Side-chain recognition between a minibinder and a MerR family regulator

The starting design is a helical minibinder of 82 residues that lays its first and third helices against a bacterial transcriptional regulator of the MerR family. The structures and effects described here come from computation, so they are plausible predictions that no experiment has checked.

Target: MLYTIGDVSERTGLPAPTLRYYDKEGLLPFVNRGNGGIRKFQDTDLEWLRMIECLKASGLQIKDIKRYIDLCVQGDSTIEERRQMFYKQIERVKRDMQALQNTLDTLTYKCWYYDTAAALGSVAAVKEIPLGEMPEKIRKLKEKIEKTHCRSFRKCGEDKK

Starting design: GDFLKENAKKYLRLLKLAYPNIKDKKERKAFKDAIKELKKLLKRYRSKDPRKLKAFDKKMDKAVEKARKIVQKRFYKNQFGL

Structure prediction before any mutation:
């Protein structure tokens, strides 16, 4: 079965410019251009396109996917390098998850802070609340945020408000 | 024209990457023959004649058929674990 780029675009939901870009960057090793420069896709290319999208969603850049393809083509001798590539990516994703959690913690604390300021009528009143009178969850968040900010910045910016 | 040369260059790169890890004697010969033919086609082919361009495409496809199928099978076998 041979498909045109238009057929593939309709079946995959990927814009034709994206498909041309993937081919230009070497992500489609078995796609050839026939008469008039028309690209010919096979059923296996459609399955491979789904893999490309999965790899992108996992955070691999186009150059990483190109490298992965080259390693696969070389055969079993490159299994260890491919293994290390994915372990590195897991660690990147874990770091991104931690950064998102830190952001969520800051926002959770700010939400409590301004809910409390609205209830008390002033920011100054919130600042005077003793740590022992804060909900335990909020006290722990404040301590966590202060620890993270001191590690990341010389001037603990959020802690000075 | 330009697209036929691009296809041949693409195959040449692909086969050169795979070749060092091909152990079977018959398969190694198929890779060697395909690589040699692709290099010849790339060096000598400059025709503007549509018939010669069509013959170039046909020669290229025939020359790489066995080796390309081996590489393609290996490549997609490695991907079906996801």
């Amino acid at each position: 079965m041979l498909y045109t780029i238009g057929d593939v675009s309709e079946r995959t939901g990927l814009p034709a410019p994206t498909l041309r870009y993937y081919d230009k960057e070497g992500l489609l090793p078995f796609v050839n251009r026939g008469n008039g420069g028309i690209r010919k896709f096979q059923d296996t290319d459609l399955e491979w396109l789904r893999m490309i999208e999965c790899l992108k969603a996992s955070g691999l850049q186009i150059k990483d996917i190109k490298r992965y393809i080259d390693l696969c083509v070389q055969g079993d001798s490159t299994i260890e390098e491919r293994r290390q590539m994915f372990y590195k990516q897991i660690e990147r994703v874990k770091r991104d998850m931690q950064a998102l959690q830190n952001t969520l913690d800051t926002l959770t604390y700010k939400c409590w802070y301004y809910d409390t300021a609205a209830a008390l009528g002033s920011v100054a009143a919130v600042k005077e609340i003793p740590l022992g009178e804060m909900p335990e969850k909020i006290r722990k968040l404040k301590e966590k945020i202060e620890k993270t900010h001191c590690r990341s910045f010389r001037k603990c910016g959020e802690d000075k408000k | 024209g330009d697209f036929l040369k691009e296809n041949a260059k693409k195959y040449l790169r692909l086969l050169k990457l795979a070749y060092p890890n091909i152990k079977d004697k018959k398969e190694r010969k198929a890779f060697k023959d395909a690589i040699k033919e692709l290099k010849k086609l790339l060096k000598r082919y400059r025709s503007k004649d549509p018939r010669k361009l069509k013959a170039f495409d046909k020669k290229m496809d025939k020359a790489v058929e066995k080796a390309r199928k081996i590489v393609q099978k290996r490549f997609y076998k490695n991907q079906f674990g996801l």

The binder's first helix follows a target loop, with Phe3, Asn7, Lys10 and Tyr11 meeting the stretch from Leu28 to Gly37. Farther along, binder Arg13 and Leu17 reach the target helix bearing Asp70, Val73 and Gln74. On the binder's third helix, Phe75 and Tyr76 settle against a largely nonpolar patch around target Phe30 and Trp48. Each mutant is made from the running best, initially this design, and substitutions always refer to the binder.

1. K10F+F75I is flagged with a large drop in predicted affinity. In the starting design, Lys10 forms a salt bridge with target Asp23 and hydrogen bonds to the loop backbone, while Phe75 lies among target Phe30, Trp48, Ile69 and Cys72. Phenylalanine cannot make lysine's bonds, and isoleucine lacks a broad ring. The mutant has no reliable modelled placement, so either loss, or both, could be responsible.

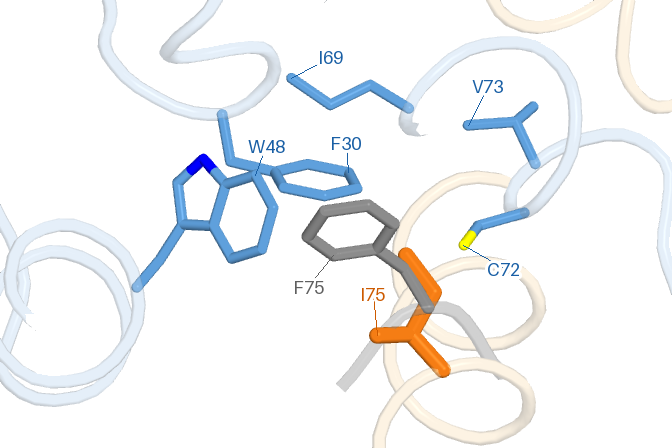
F75I laid onto the earlier design's pose near target Phe30, Trp48, Ile69, Cys72 and Val73, with the old side chain gray, the new one orange and target residues blue. Dashes in these pictures mark polar contacts in a single prediction; only those that persist from model to model count as bonds in the text.

2. Computationally, the binder carrying L14V+R68K binds comparably to the running best, which stays unchanged. Val14 keeps leucine's contacts with target Pro29 and Val73 and adds Phe30. Lys68 rests on target Phe30 and hydrogen bonds to Gln42, both of which arginine only grazed. Binder Phe75 and Tyr76 lose touch with Phe30, however, so the gains and losses may cancel.

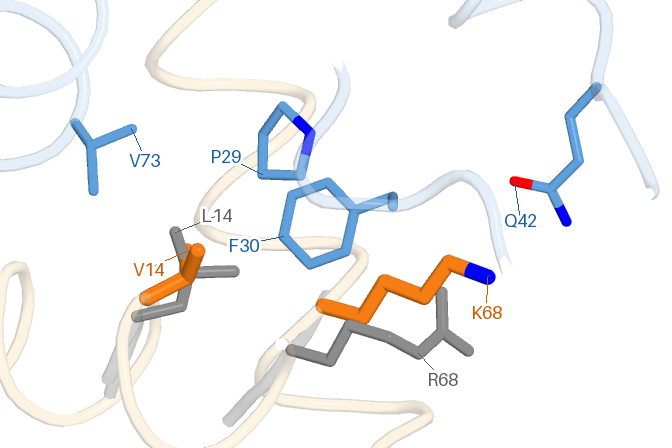
L14V+R68K with target Pro29, Phe30, Gln42 and Val73.

3. With K10E+Y11V, the binder is expected to hold the target about as strongly, and the pair is not kept. Glu10 gives up lysine's salt bridge and backbone bonds, and Val11 loses tyrosine's hydrogen bond to target Asn32. Elsewhere, binder Glu65 bonds to Asn32 and binder Arg68 to the backbone of target Pro29. The original bonds appear dispensable, perhaps because other side chains step in.

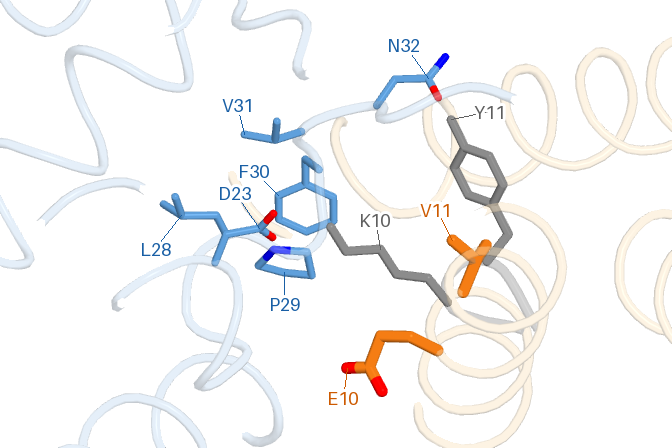
K10E+Y11V beside target Asp23 and the loop from Leu28 to Asn32.

4. Relative to the running best, K10I+Y11N makes a poorer predicted binder. Ile10 retains only the nonpolar contact with target Pro29, and Asn11 finds no lasting partner. Mutant 3 tolerates similar losses, so these alone are an insufficient explanation. Here, though, binder Asn7 also loses its hydrogen bond to the backbone of target Arg33, which may loosen the hold on the loop.

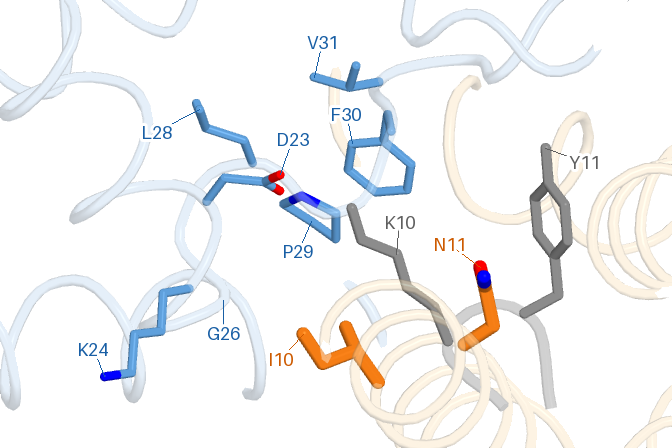
K10I+Y11N near target Asp23, Lys24 and Leu28 to Val31.

5. For the Q72E+Q79M mutant, the modelled interface binds about as well as before, and the running best stands. Glu72 stays against target Phe30 but loses the hydrogen bond to Gln42. Met79 trades glutamine's bond to target Tyr68 for added contact with Met51, while still touching Trp48 and Tyr68. A flexible nonpolar chain suits these neighbours and may offset the lost bonds.

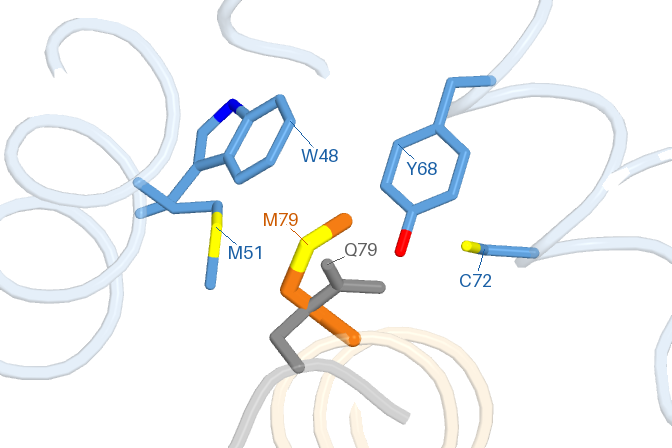
Q79M with target Trp48, Met51, Tyr68 and Cys72.

6. On trying F3L+L17R, predicted binding drops. Leu3 still touches target Arg33 but no longer reaches Gly37. Arg17 keeps leucine's contacts with target Asp70, Val73 and Gln74 and adds a salt bridge to Asp70, while binder Arg13 loses its own bridge to that residue. The new ion pair thus seems only to replace an existing one, and the share of each substitution in the decline is unresolved.

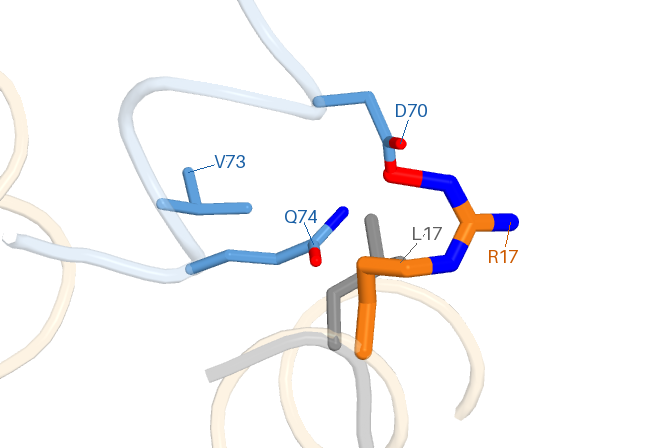
L17R with target Asp70, Val73 and Gln74.

7. A18H+Y76S registers a steep fall in computed affinity. His18 gains contact with target Val73, which alanine scarcely reached, and bonds to its backbone. Tyr76 had covered target Phe30, Thr44 and Trp48 and hydrogen bonded to Asp45, whereas Ser76 only brushes Thr44 and Glu47. Losing the ring is the likelier cause, although the histidine may also be too bulky.

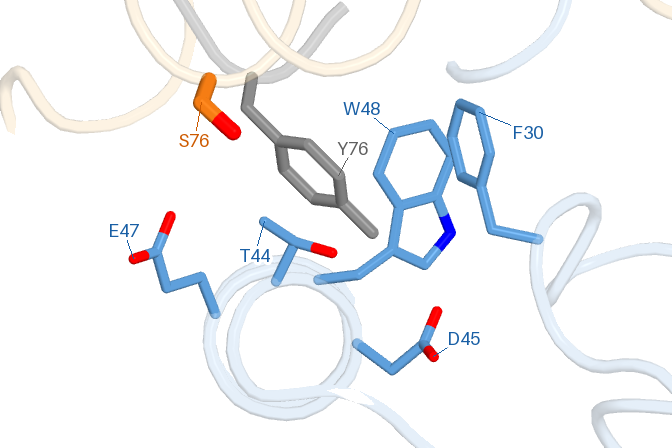
Y76S with target Phe30, Thr44, Asp45, Glu47 and Trp48.

8. In the calculations, the binder carrying F3L+K10R compares unfavorably with the running best. Leu3 now hardly meets target Arg33. Arg10 keeps lysine's charge but turns to the backbone of target Asp23 and Lys24, and lies near the like charge of Arg33. Binder Asn7 and Tyr11 also lose their bonds to the loop. As in mutant 4, a looser hold there is a plausible cause.

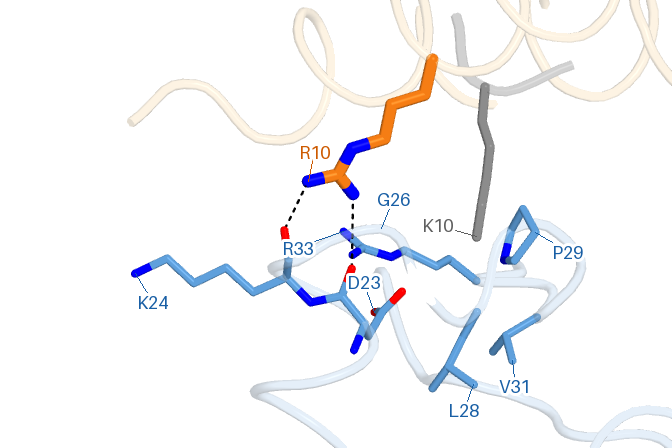
K10R near target Asp23, Lys24, Leu28, Pro29, Val31 and Arg33.

9. Given N7R+R68Q, the binder is predicted to bind more strongly, and this mutant becomes the running best. Arg7 does what asparagine did, lying against target Asn32 and bonding to the backbone of Arg33. The shorter, neutral Gln68 settles on target Phe30, which arginine only skimmed. Binder Leu4 also reaches target Asn35, and binder Arg74 engages Val73. Some hydrogen bonds disappear too, and neither substitution can be credited alone.

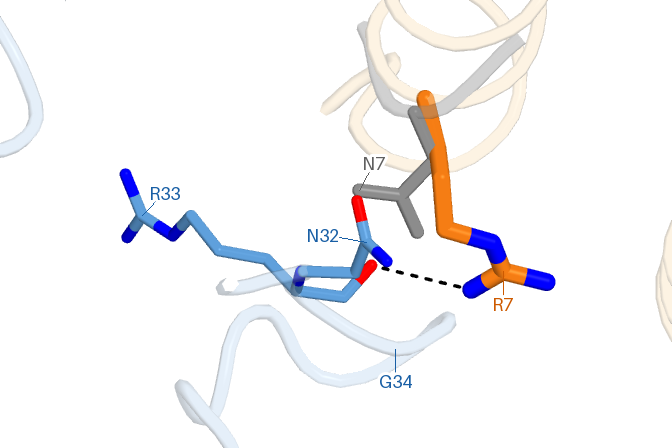
N7R with target Asn32, Arg33 and Gly34.

10. Against the new running best, K10H+Y76Q yields a far poorer predicted binder. No dependable pose emerges, so the new contacts are unknown. Histidine lacks the reach and steady charge that Lys10 brought to target Asp23, and glutamine removes the ring that lay across target Phe30, Thr44 and Trp48. Together with mutant 7, this suggests a need for tyrosine's broad surface at position 76.

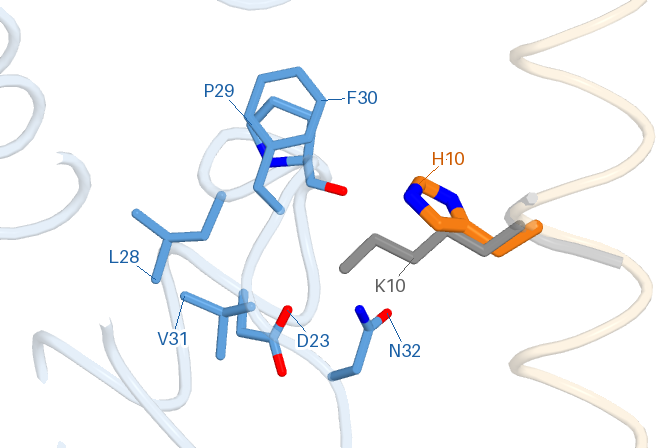
K10H laid onto the earlier design's pose, near target Asp23 and Leu28 to Asn32.

11. The interface of the Q72S+F75L mutant is computed to bind worse. Ser72 still touches target Phe30, and Leu75 meets the same target residues as phenylalanine: Phe30, Trp48, Ile69 and Cys72. The contacts therefore do not explain the decline. Both side chains are smaller and may fill the space less completely.

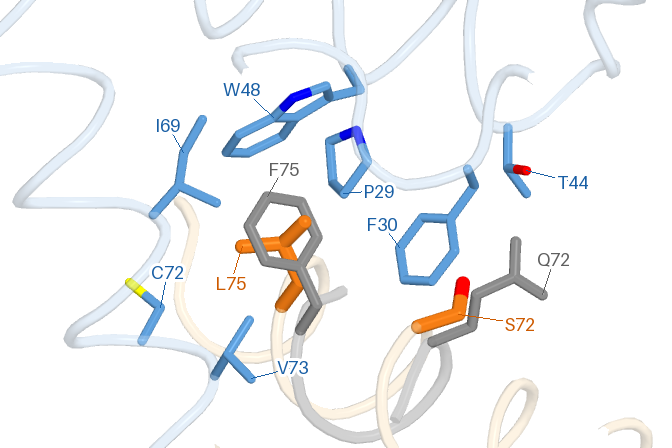
Q72S+F75L among target Phe30, Thr44, Trp48, Ile69, Cys72 and Val73.

12. With L14F+L17R, modelled binding drops sharply. Phe14 extends beyond target Pro29 to Phe30 and Ile69. Arg17 again takes target Asp70 from binder Arg13, this time also abandoning leucine's contacts with Val73 and Gln74. Binder Ala18 and Asn21 lose contacts with the same target helix, suggesting that the larger side chains push this region apart.

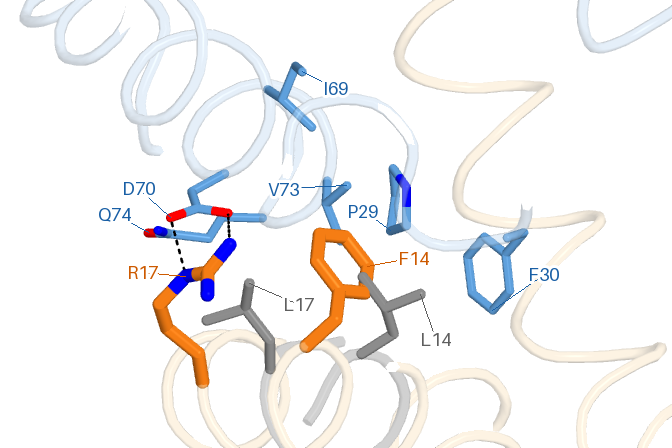
L14F+L17R with target Pro29, Phe30, Ile69, Asp70, Val73 and Gln74.

13. L17H+F75W is flagged with much lower predicted affinity. Histidine puts a polar ring where leucine lay against target Asp70, Val73 and Gln74, and tryptophan enlarges the side chain between target Phe30 and Trp48. Crowding is conceivable, but the mutant cannot be placed with confidence and the cause remains open.

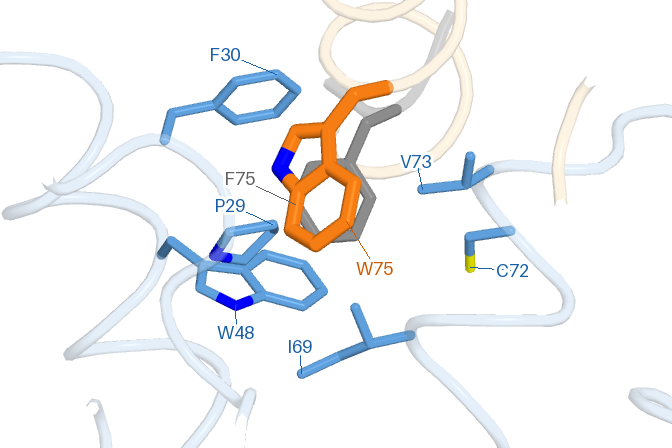
F75W near target Pro29, Phe30, Trp48, Ile69, Cys72 and Val73.

14. Computationally, the binder carrying Y11Q+L17Q falls short of the running best. Position 11 only grazes target Asn32, before and after. Gln17 hydrogen bonds to target Asp70 but leaves Val73 and Gln74, and binder Arg13 once more loses its salt bridge. A polar residue at position 17 appears to compete for Asp70 with little to offer in return.

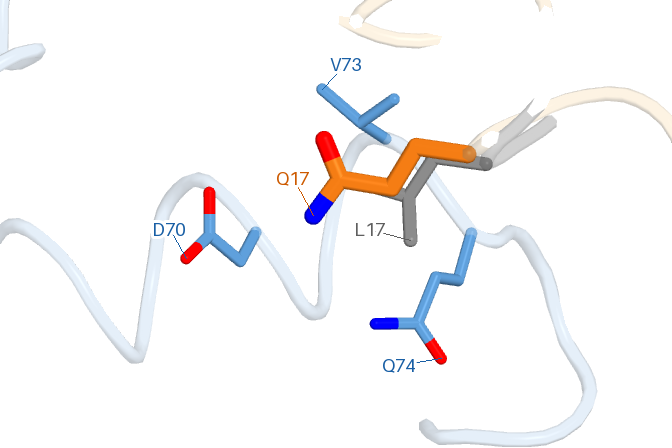
L17Q with target Asp70, Val73 and Gln74.

15. If given A18R+F75I, the binder is expected to bind far less strongly. Arg18 keeps alanine's contact with target Val73 and adds a backbone hydrogen bond, as histidine did in mutant 7. Ile75 touches target Phe30, Trp48 and Val73 but loses Ile69 and Cys72. Binder Arg7 also loses its bond to the backbone of target Arg33. Poorer filling at position 75 and bulk at position 18 may both contribute.

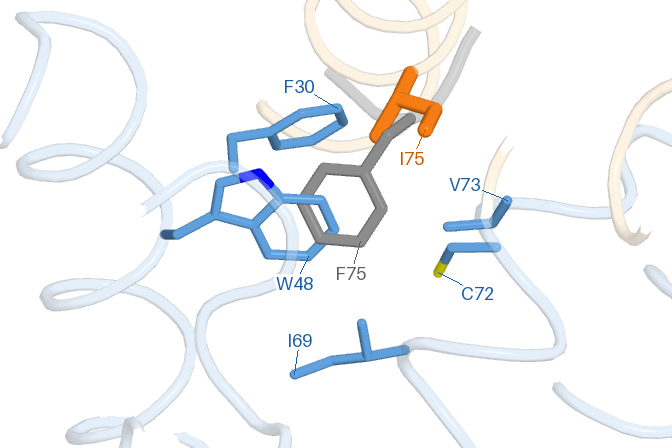
F75I with target Phe30, Trp48, Ile69, Cys72 and Val73.

16. Relative to the running best, R7D+Q79S makes a better predicted binder, and both substitutions are carried forward. Asp7 keeps the contact with target Asn32 and bonds to the backbone of Gly34 as well as Arg33. A short carboxylate is well suited to accepting hydrogen bonds from loop amides. Ser79 gives up target Trp48, touches Cys72 and bonds to Tyr68 through its own backbone. Binder Asp57 also gains a bond to the backbone of target Asn35, so a firmer hold on the loop may underlie the gain.

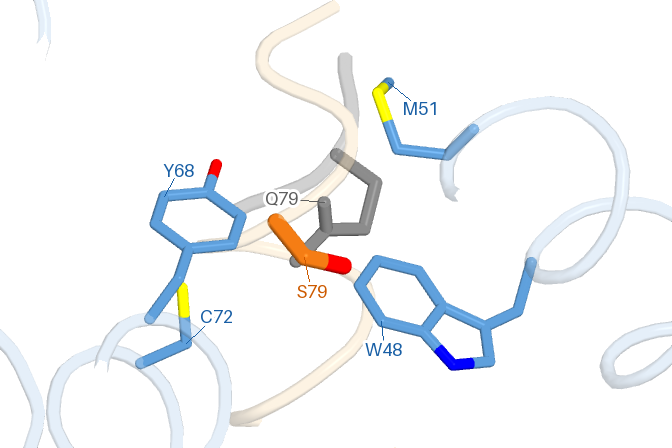
Q79S with target Trp48, Met51, Tyr68 and Cys72.

17. For the F3Y+F75I mutant, the predicted interface binds worse. Tyr3 preserves phenylalanine's contacts with target Arg33 and Gly37. Ile75 again fails to reach target Ile69 and Cys72, and binder Arg74 loses close contact with target Val73 and Gln74. The contacts point to the shorter, branched isoleucine as the likelier liability.

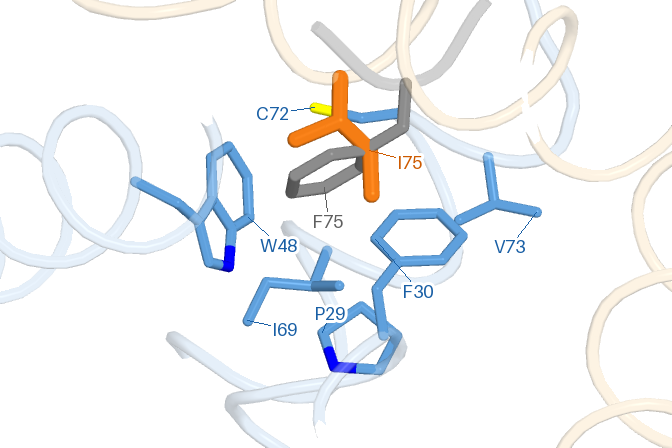
F75I among target Pro29, Phe30, Trp48, Ile69, Cys72 and Val73.

18. On trying F3Y+D57N, computed binding rises, and the mutant becomes the running best. Tyr3 again lies against target Arg33 and Gly37. Asn57, whose amide can both donate and accept hydrogen bonds, engages the side chain of target Asn35, where aspartate bound the backbone. Binder Leu4 gains a backbone bond with target Gly34, and binder Lys10 exchanges Asp23 and Leu28 for bonds to Pro29 and Asn32. Sharing F3Y with mutant 17 strengthens the case against F75I, but does not show which substitution helps here.

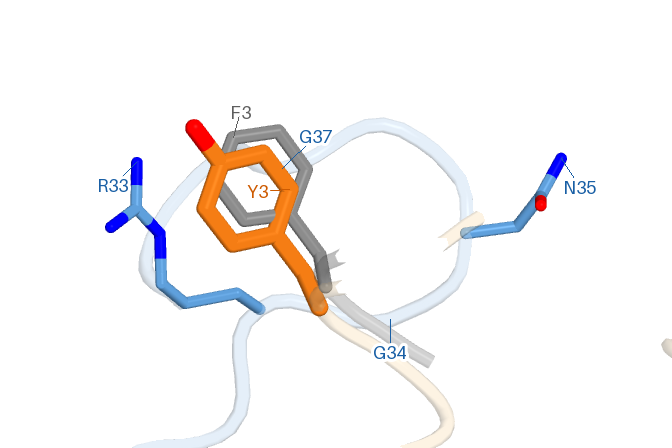
F3Y with target Arg33, Gly34, Asn35 and Gly37.

The best design overall is mutant 18, which differs from the start by F3Y+N7D+D57N+R68Q+Q79S. Its interface is modelled with confidence, and it is predicted to bind far better than the starting design.

Final design: GDYLKEDAKKYLRLLKLAYPNIKDKKERKAFKDAIKELKKLLKRYRSKDPRKLKAFNKKMDKAVEKAQKIVQKRFYKNSFGL

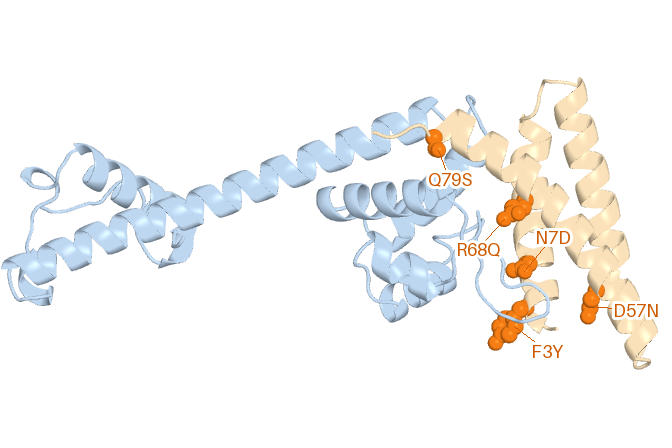
The final complex, with the target pale blue, the binder pale orange and side chains that differ from the start as orange spheres.

The predictions favor a binder that covers the target's Phe30 and Trp48 patch with aromatic rings, phenylalanine at position 75 and tyrosine at 76. Every mutant replacing either fares worse, though each also carries another substitution. Along the target helix bearing Asp70 and Val73, they favor leucine at binder position 17, alanine at 18 and a modest aliphatic residue at 14, leaving Asp70 to binder Arg13. Polar replacements at 17 and bulk at 14 or 18 are best avoided, even when they add a contact.

At the target loop from Asn32 to Gly37, the predictions favor an aromatic residue at binder position 3 and short hydrogen-bonding side chains, aspartate at 7 and asparagine at 57. Lysine remains the safest choice at 10, although its salt bridge appears dispensable. Neutral glutamine at 68 and small serine at 79 accompany predicted gains, without proof that either helps alone.